User: A loop tryptophan stands out on one face of my target, a bacterial GIY-YIG nuclease family protein. I want to understand what a nanobody needs there.

Target sequence: MKEHRYFVYILTNAGRTVLYTGVTNDLARRLQEHAGGTHDGFTKKYRVRHLLYYEEFGWIQEAIAREKQIKSWPRRRKEALVGSVNPGWVFLEGSFRNVIPGDKP

Starting nanobody: QVQLQESGGGLVQAGGSLRLSCTTSGFTSGIEAVSWFRQAPGEEREFVGAILARNGNTYYADSVKGRFTISRDNAKNTFYLQMNSLKTEDTAVYYCAALIFSSNGADGYLYWGQGTQVTVSS

Co-folded model of the target and the binder:
């Protein structure tokens, strides 16, 4: 398994009123940090901890470019993207820790 | 403008496999994502899974993880839903839908196929 996997992700608060876009090389660890309250900054302050959306990349420059692109979008465009893969806006962090079985053979 | 057509539905035994196809035509170059949904009689439409057109990343509802796989054949503008280890609970009409963003705005448009019936017998 490659150690250099990169993720662009969108988090929300319990009320689904705030969206936060981020990038990380370890989404599972980042989500545990949010769940445990050990993460500082914006996401802790606004209780933005629930995963709505993610994309995986093999190359960091692609992930950074995508993160910047999504951050530049108006909220409705972010919502449409989230809705295309998660129309119920279900919090994904519990199920993410399972391997994504259909992504690769 | 974009048209989607599902195919491959039918009757299958529990534990069996079936592959659905979603063939896209029309303005297909702008497709951001293709999603699969299903609806059993008297129930609300339920998300099954999705694939991003740009990079092939896939997403699945918990109820189908490990059993269903979504893929794309770029050469034919066709998206597939491979369904393995089928259960009677998977019986439903299956729909594909394509997300296309407006060229100048924030809006996404979701275009739907007409559906294909999958029936899983015990």
């Amino acid at each position: 398994m490659k150690e250099h996997r990169y993720f662009v992700y969108i988090l929300t608060n319990a009320g689904r009123t705030v969206l936060y876009t981020g990038v990380t090389n370890d989404l599972a660890r980042r989500l545990q940090e949010h769940a445990g309250g050990t993460h500082d900054g914006f996401t802790k302050k606004y209780r933005v901890r629930h995963l709505l959306y993610y994309e995986e990349f093999g190359w960091i420059q692609e992930a950074i470019a995508r993160e910047k692109q999504i951050k530049s979008w108006p909220r409705r465009r972010k919502e449409a993207l989230v809705g295309s893969v998660n129309p119920g806006w279900v919090f994904l962090e519990g199920s993410f820790r399972n391997v994504i079985p259909g992504d690769k053979p | 403008q974009v048209q989607l057509q599902e195919s491959g539905g039918g009757l299958v035994q529990a534990g069996g496999s079936l592959r659905l196809s979603c063939t896209t035509s029309g303005f297909t170059s702008g497709i951001e994502a293709v999603s699969w949904f299903r609806q059993a009689p008297g129930e609300e439409r339920e998300f099954v899974g999705a694939i991003l057109a740009r990079n092939g990343n896939t997403y699945y509802a918990d109820s189908v993880k490990g059993r269903f796989t979504i893929s794309r054949d770029n050469a034919k503008n066709t998206f597939y839903l491979q369904m393995n280890s089928l259960k009677t609970e998977d019986t439903a009409v299956y729909y594909c839908a394509a997300l296309i963003f407006s060229s100048n705005g924030a809006d996404g448009y979701l275009y739907w196929g007409q559906g294909t019936q999958v029936t899983v017998s015990s």

Expert: Every structure and binding outcome here comes from prediction, and none from measurement. Residues are numbered sequentially along each chain, without an antibody numbering scheme. The starting nanobody has no reliable pose on the target.

User: What is the expected effect of the nanobody substitution Ala33Val on binding?

Expert: It is expected to enhance binding. The nanobody now takes up a defined pose, with Val33 in CDR1 resting against target Ser84 and Val85. Valine's two extra methyl groups plausibly reach a helix surface that alanine is too short to cover. This candidate becomes the best design so far.

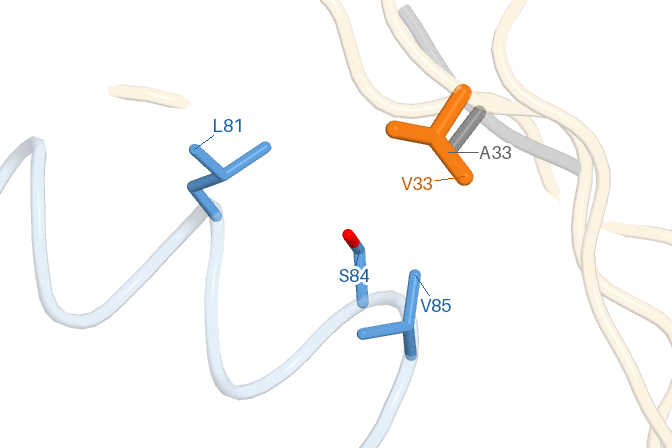
Ala33Val beside target Leu81, Ser84 and Val85, with the old side chain gray, the new one orange and target residues blue. In every panel, a dashed line is a polar contact in that particular model; some don't hold up in repeat predictions, and the text doesn't count them.

User: Does the Asn57Arg candidate bind more tightly than the best design so far?

Expert: No, it is predicted to bind far less tightly. Asn57 in CDR2 hydrogen-bonds to the backbone of target Glu56, and with arginine no dependable pose remains. A long side chain may fit poorly so close to the strand, despite the glutamates there.

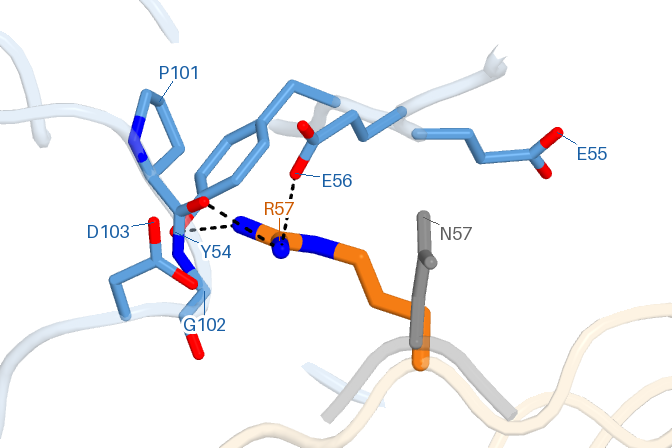
Asn57Arg with target Tyr54, Glu55, Glu56 and Pro101 to Asp103.

User: Can I order Asn55Gly+Asn57Thr+Tyr109Leu without worrying about losing binding?

Expert: Yes, predicted binding improves greatly. Both CDR2 asparagines hydrogen-bond to the backbone of target Glu56. Gly55 gives up that contact, while Thr57 keeps it and also lies against target Tyr54 and Glu55. Position 109 in CDR3 makes no lasting contact either way.

Elsewhere, nanobody Tyr59 gains contact with target Leu92, Phe101 reaches target Ala80, and Ala106 forms a backbone hydrogen bond to target Arg77, while Phe37 leaves target Pro87. Threonine's hydroxyl and methyl may suit the strand, but no substitution can be credited alone. All three join Val33 in the best design so far.

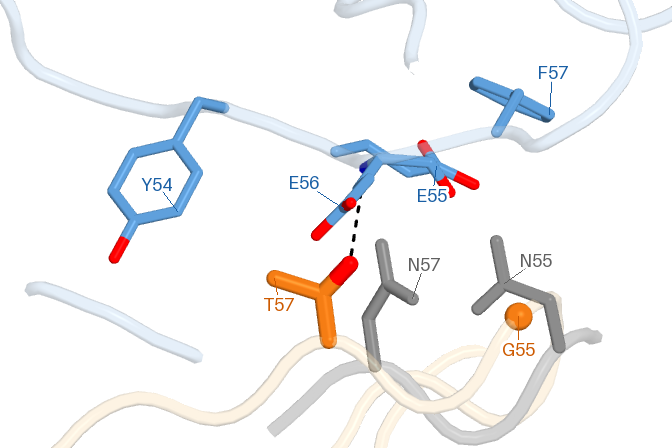
Asn57Thr and Asn55Gly along target Tyr54, Glu55, Glu56 and Phe57.

User: Is Phe101Glu an improvement over that design?

Expert: No, it is a large predicted step backward. Phe101 in CDR3 nestles among target Trp73, Arg77, Ala80 and Leu81, and the glutamate candidate cannot be placed reliably. This largely nonpolar patch probably offers too little to repay burying a carboxylate, even beside an arginine.

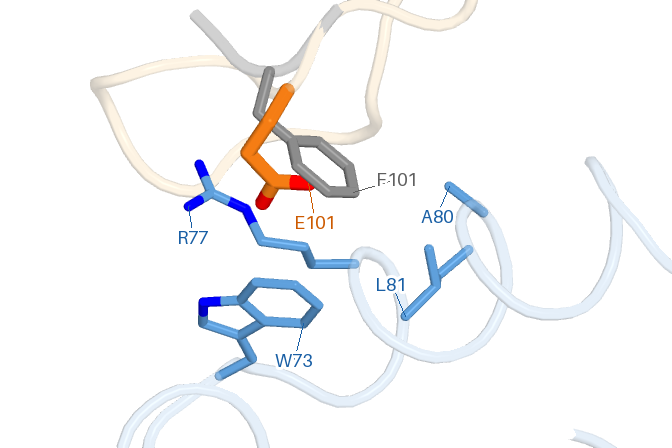
Phe101Glu laid onto the earlier pose, with target Trp73, Arg77, Ala80 and Leu81.

User: Does Asp107Thr improve binding to the target?

Expert: No, it is predicted to be roughly neutral. Asp107 in CDR3 lies against target Arg76 and forms a salt bridge with it. The candidate adopts a different pose, where Thr107 only grazes target Tyr53 and Glu55. The bridge therefore seems dispensable, though the altered pose complicates the comparison. Asp107 stays.

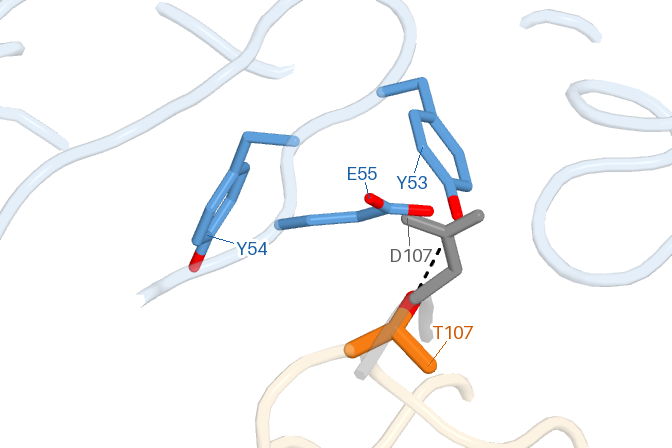
Asp107Thr near target Tyr53, Tyr54 and Glu55, with the old binder laid onto the new pose.

User: Where does Val33His+Ser35Tyr+Tyr59Leu land relative to the best design so far?

Expert: Far below it in predicted binding, with no convincing pose. Beforehand, Val33 touches target Ser84 and Val85, and Ser35 hydrogen-bonds to that serine's backbone. Tyr59 in CDR2 hydrogen-bonds to the backbone of target Tyr54 and contacts target Tyr54, Val85 and Leu92. Two larger CDR1 residues may crowd the helix, and leucine lacks tyrosine's hydroxyl, but these effects cannot be separated.

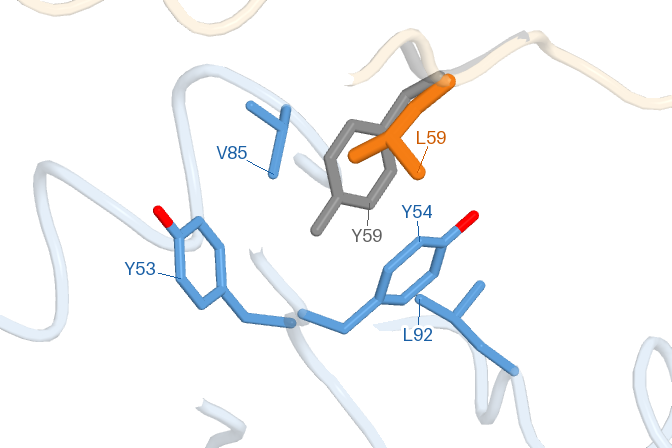
Tyr59Leu laid onto the earlier pose, with target Tyr53, Tyr54, Val85 and Leu92.

User: What effect is Phe101Asp expected to have?

Expert: It is expected to diminish binding sharply. The ring that covers target Trp73, Arg77, Ala80 and Leu81 is gone, and the pose becomes uncertain. Aspartate is charged like glutamate and shorter still, so it probably cannot replace that packing.

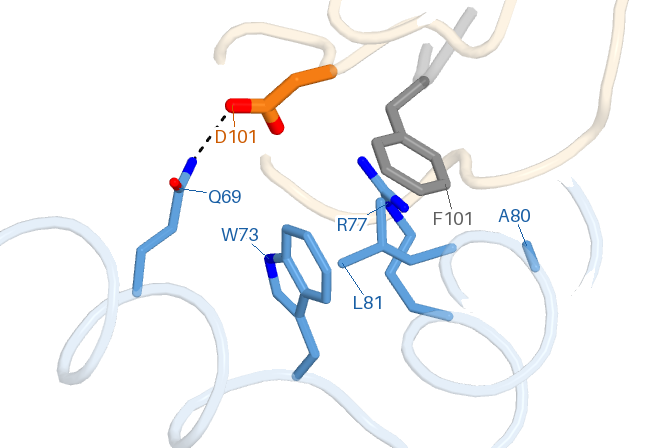
Phe101Asp with target Gln69, Trp73, Arg77, Ala80 and Leu81.

User: Does Arg54Asn+Thr57Lys+Leu99Ser bind more tightly than the best design so far?

Expert: No, far less tightly by prediction, and without a settled pose. Replacing nanobody Arg54 removes a positive charge near target Arg66, which might help. However, Thr57 holds the target strand from Tyr54 to Glu56, and Leu99 in CDR3 presses on target Ala80, Leu81 and Ser84. Lysine may misfit as arginine seems to at position 57, and serine offers little nonpolar surface. Either could outweigh any relief.

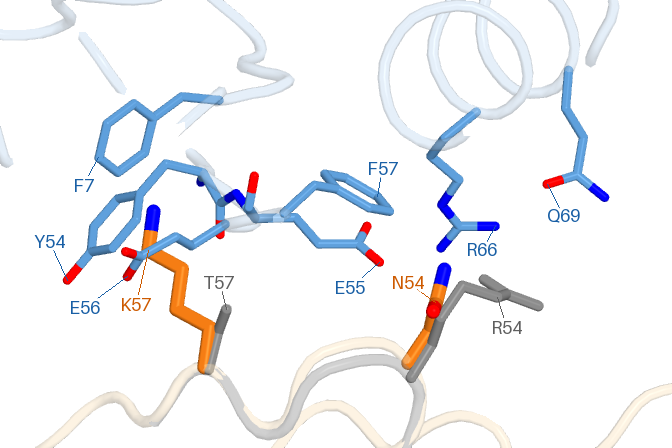
Thr57Lys and Arg54Asn laid onto the earlier pose, with target residues including Tyr54, Glu55, Glu56 and Arg66.

User: Can I order Glu32Ile without risking binding?

Expert: No, predicted binding drops steeply. Glu32 in CDR1 forms a salt bridge with target Arg66. Isoleucine cannot pair with that charge and, in a changed pose, merely brushes target Tyr54, Leu92 and Ser95. As this substitution comes alone, it suggests that the bridge helps orient the nanobody.

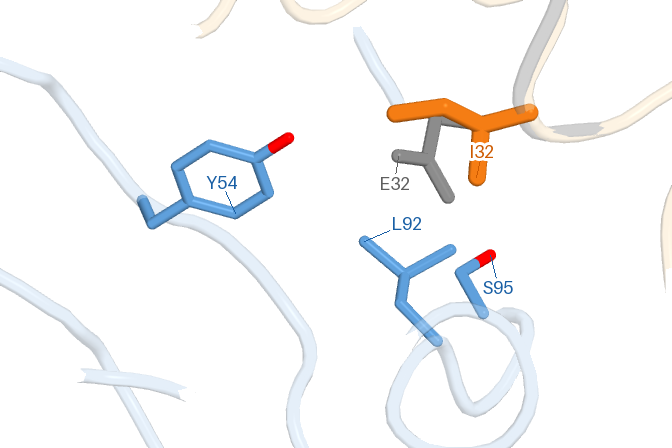
Glu32Ile near target Tyr54, Leu92 and Ser95, with the old binder laid onto the new pose.

User: Is Leu52Thr+Thr58Gly+Gly105Asn an improvement over the best design so far?

Expert: No, it is modelled as a major step backward, with no trustworthy placement. Leu52 in CDR2 leans on target Tyr53 and Glu55, whereas Thr58 only skims target Tyr54, and Gly105 target Arg77. Lost leucine packing is a plausible cause, although adding one glycine and removing another could also reshape the loops.

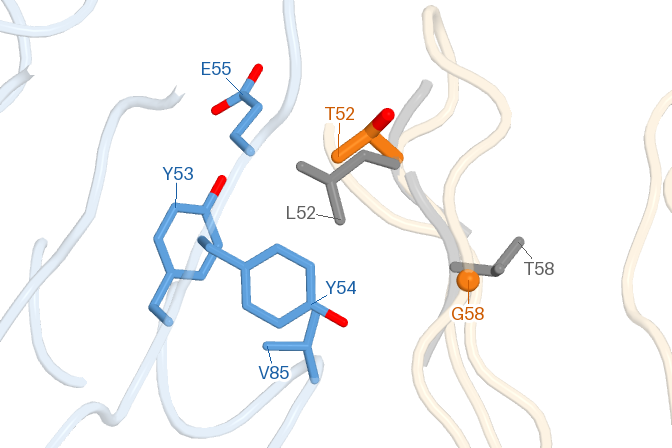
Leu52Thr and Thr58Gly laid onto the earlier pose, with target Tyr53, Tyr54, Glu55 and Val85.

User: Does Val33Tyr+Tyr59Phe+Asp107Ile improve binding?

Expert: No, it makes predicted binding much worse and leaves the pose unresolved. Tyrosine may be too bulky for Val33's place against target Ser84 and Val85. Phe59 keeps a ring but has no hydroxyl for the backbone of target Tyr54, and Ile107 cannot form the bridge to target Arg76. Since Asp107Thr is tolerated, the first two are likelier causes, though neither is isolated.

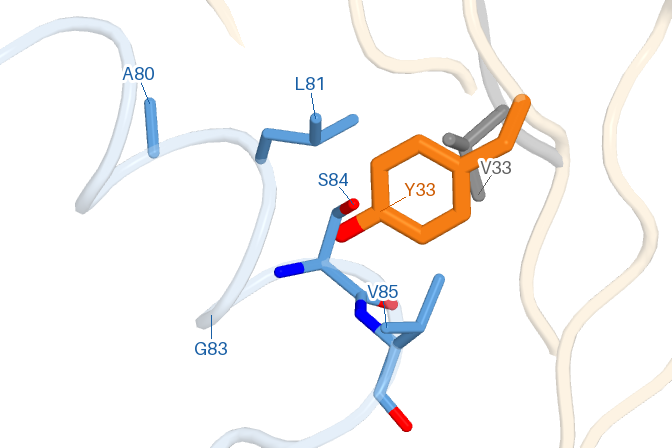
Val33Tyr laid onto the earlier pose, with target Ala80, Leu81, Gly83, Ser84 and Val85.

User: Where does Glu32Ile+Val34Met+Phe101Ser land against the best design so far?

Expert: Far below it in the predictions, with no clear pose. It removes both Glu32's bridge to target Arg66 and Phe101's packing around target Trp73. Val34 has no stable target contact, so methionine's role is unclear. Glu32Ile is already damaging alone and could be enough to explain the loss.

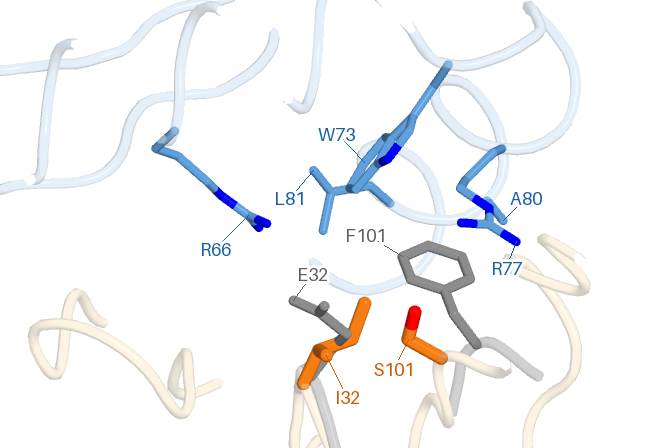
Phe101Ser and Glu32Ile laid onto the earlier pose, with target Arg66, Trp73, Arg77, Ala80 and Leu81.

User: What is the expected effect of Arg54Ser+Thr58Ile+Asp107Gly?

Expert: It is expected to diminish binding. The pose changes, and nanobody position 54 trades its like-charge neighbor, target Arg66, for contact with target Ser95. Position 58 loses its faint touch on target Tyr54. Gly107 lacks the bridge to target Arg76 and scarcely meets target Tyr53, Tyr54 and Glu55. Easing the repulsion apparently fails to offset the other changes.

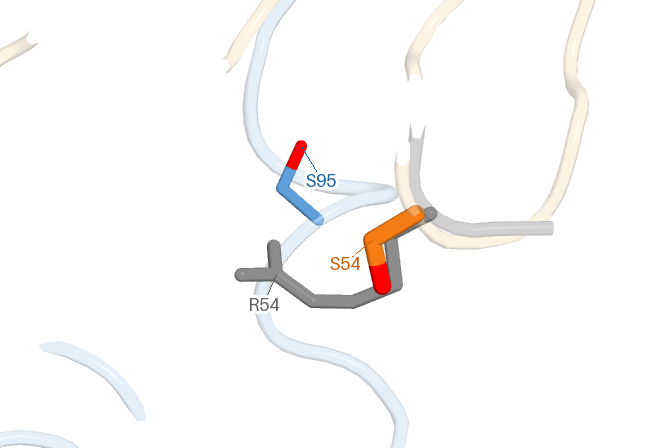
Arg54Ser beside target Ser95, with the old binder laid onto the new pose.

User: Does Glu32Tyr+Leu99Met+Phe101Asp bind more tightly than the best design so far?

Expert: No, its computed binding is far weaker, and no reliable pose emerges. Tyrosine lacks Glu32's charge for target Arg66. Methionine alters Leu99's fit against target Ala80, Leu81 and Ser84, and aspartate replaces the ring beside target Trp73. Phe101Asp is very costly by itself, so this says little about methionine.

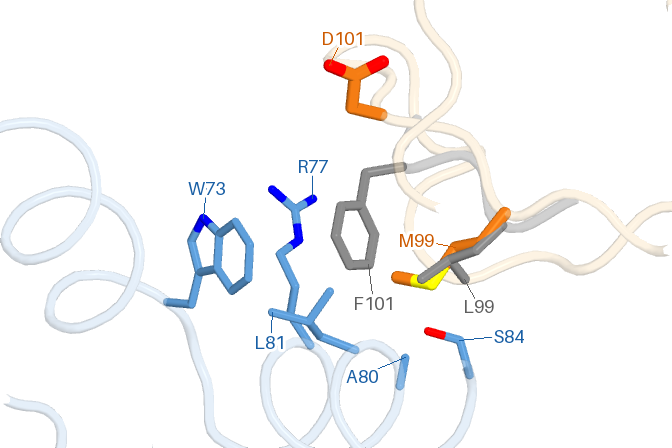
Leu99Met and Phe101Asp laid onto the earlier pose, with target Trp73, Arg77, Ala80, Leu81 and Ser84.

User: Can I order Phe101Ser alone without losing binding?

Expert: No, binding is predicted to drop a long way. Where phenylalanine covers target Trp73, Arg77, Ala80 and Leu81, serine only just reaches Arg77. Nanobody Tyr59 also loses target Leu92, and Ala106 loses its backbone hydrogen bond to target Arg77. Serine is uncharged, so the problem it shares with glutamate and aspartate is probably the missing large hydrophobic side chain.

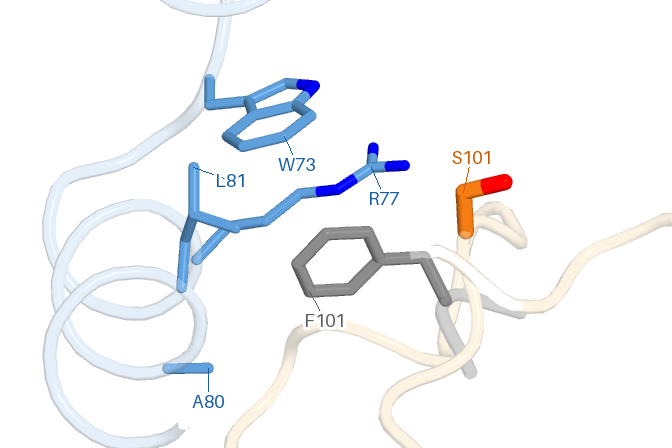
Phe101Ser with target Trp73, Arg77, Ala80 and Leu81.

User: Is Gly105Ser an improvement over the best design so far?

Expert: No, it is predicted to be on par. Gly105 in CDR3 makes glancing contact with target Arg77, and Ser105 forms a backbone hydrogen bond to it. That brings no clear gain, perhaps because it only replaces a bond to water. Gly105 stays.

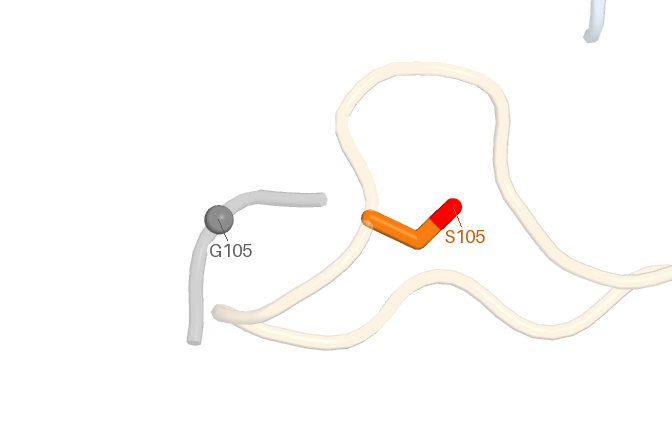
Gly105Ser with the old binder laid onto the new pose and no target residue close enough to draw.

User: Does Gly30Ser+Phe101Asp+Ala106Ser improve binding?

Expert: No, predicted binding is much worse, with no secure pose. Gly30 in CDR1 has no persistent target contact, and Ala106 bonds to target Arg77 through its backbone, which serine could also do. Losing Phe101's packing around target Trp73 is the simplest explanation, given how Phe101Asp fares alone.

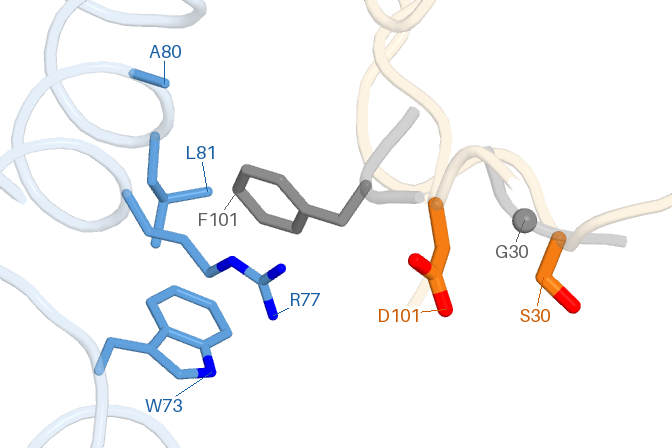
Phe101Asp and Gly30Ser laid onto the earlier pose, with target Trp73, Arg77, Ala80 and Leu81.

User: Which design is best overall?

Expert: The one carrying Ala33Val+Asn55Gly+Asn57Thr+Tyr109Leu. Its predicted binding is far better than the starting nanobody's, although confidence in the modelled interface is only moderate.

Final sequence: QVQLQESGGGLVQAGGSLRLSCTTSGFTSGIEVVSWFRQAPGEEREFVGAILARGGTTYYADSVKGRFTISRDNAKNTFYLQMNSLKTEDTAVYYCAALIFSSNGADGLLYWGQGTQVTVSS

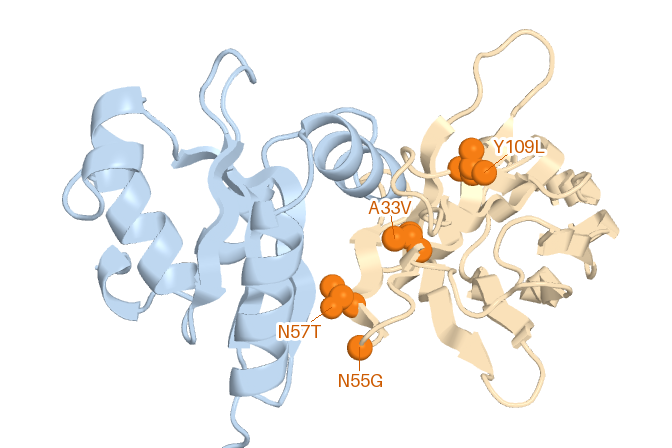
The whole final complex, with the target pale blue, the binder pale orange and side chains that differ from the start as orange spheres.

User: What does this target want from a binder?

Expert: The predictions favor hydrophobic cover along the target helix next to Trp73. The best-supported need is a large nonpolar side chain, here phenylalanine, at nanobody position 101, against target Trp73, Arg77, Ala80 and Leu81. A compact valine at position 33 suits target Ser84 and Val85. Nanobody Leu99, Ala50 and framework Phe47 extend this packing, and Ser35 adds a hydrogen bond, though none of these is tested alone.

Along the target strand from Tyr53 to Glu56, the favored design uses nanobody Leu52 for packing, with Thr57 and Tyr59 both packing and hydrogen-bonding to the target backbone. That evidence comes from combined substitutions. An acidic residue at position 32, facing target Arg66, appears more important than Asp107's bridge to target Arg76.

The predictions argue against small polar or acidic residues at nanobody position 101, losing the charge at 32, and long basic side chains at 57. More tentatively, they also disfavor bulky rings at 33 and removing the hydroxyl at 59.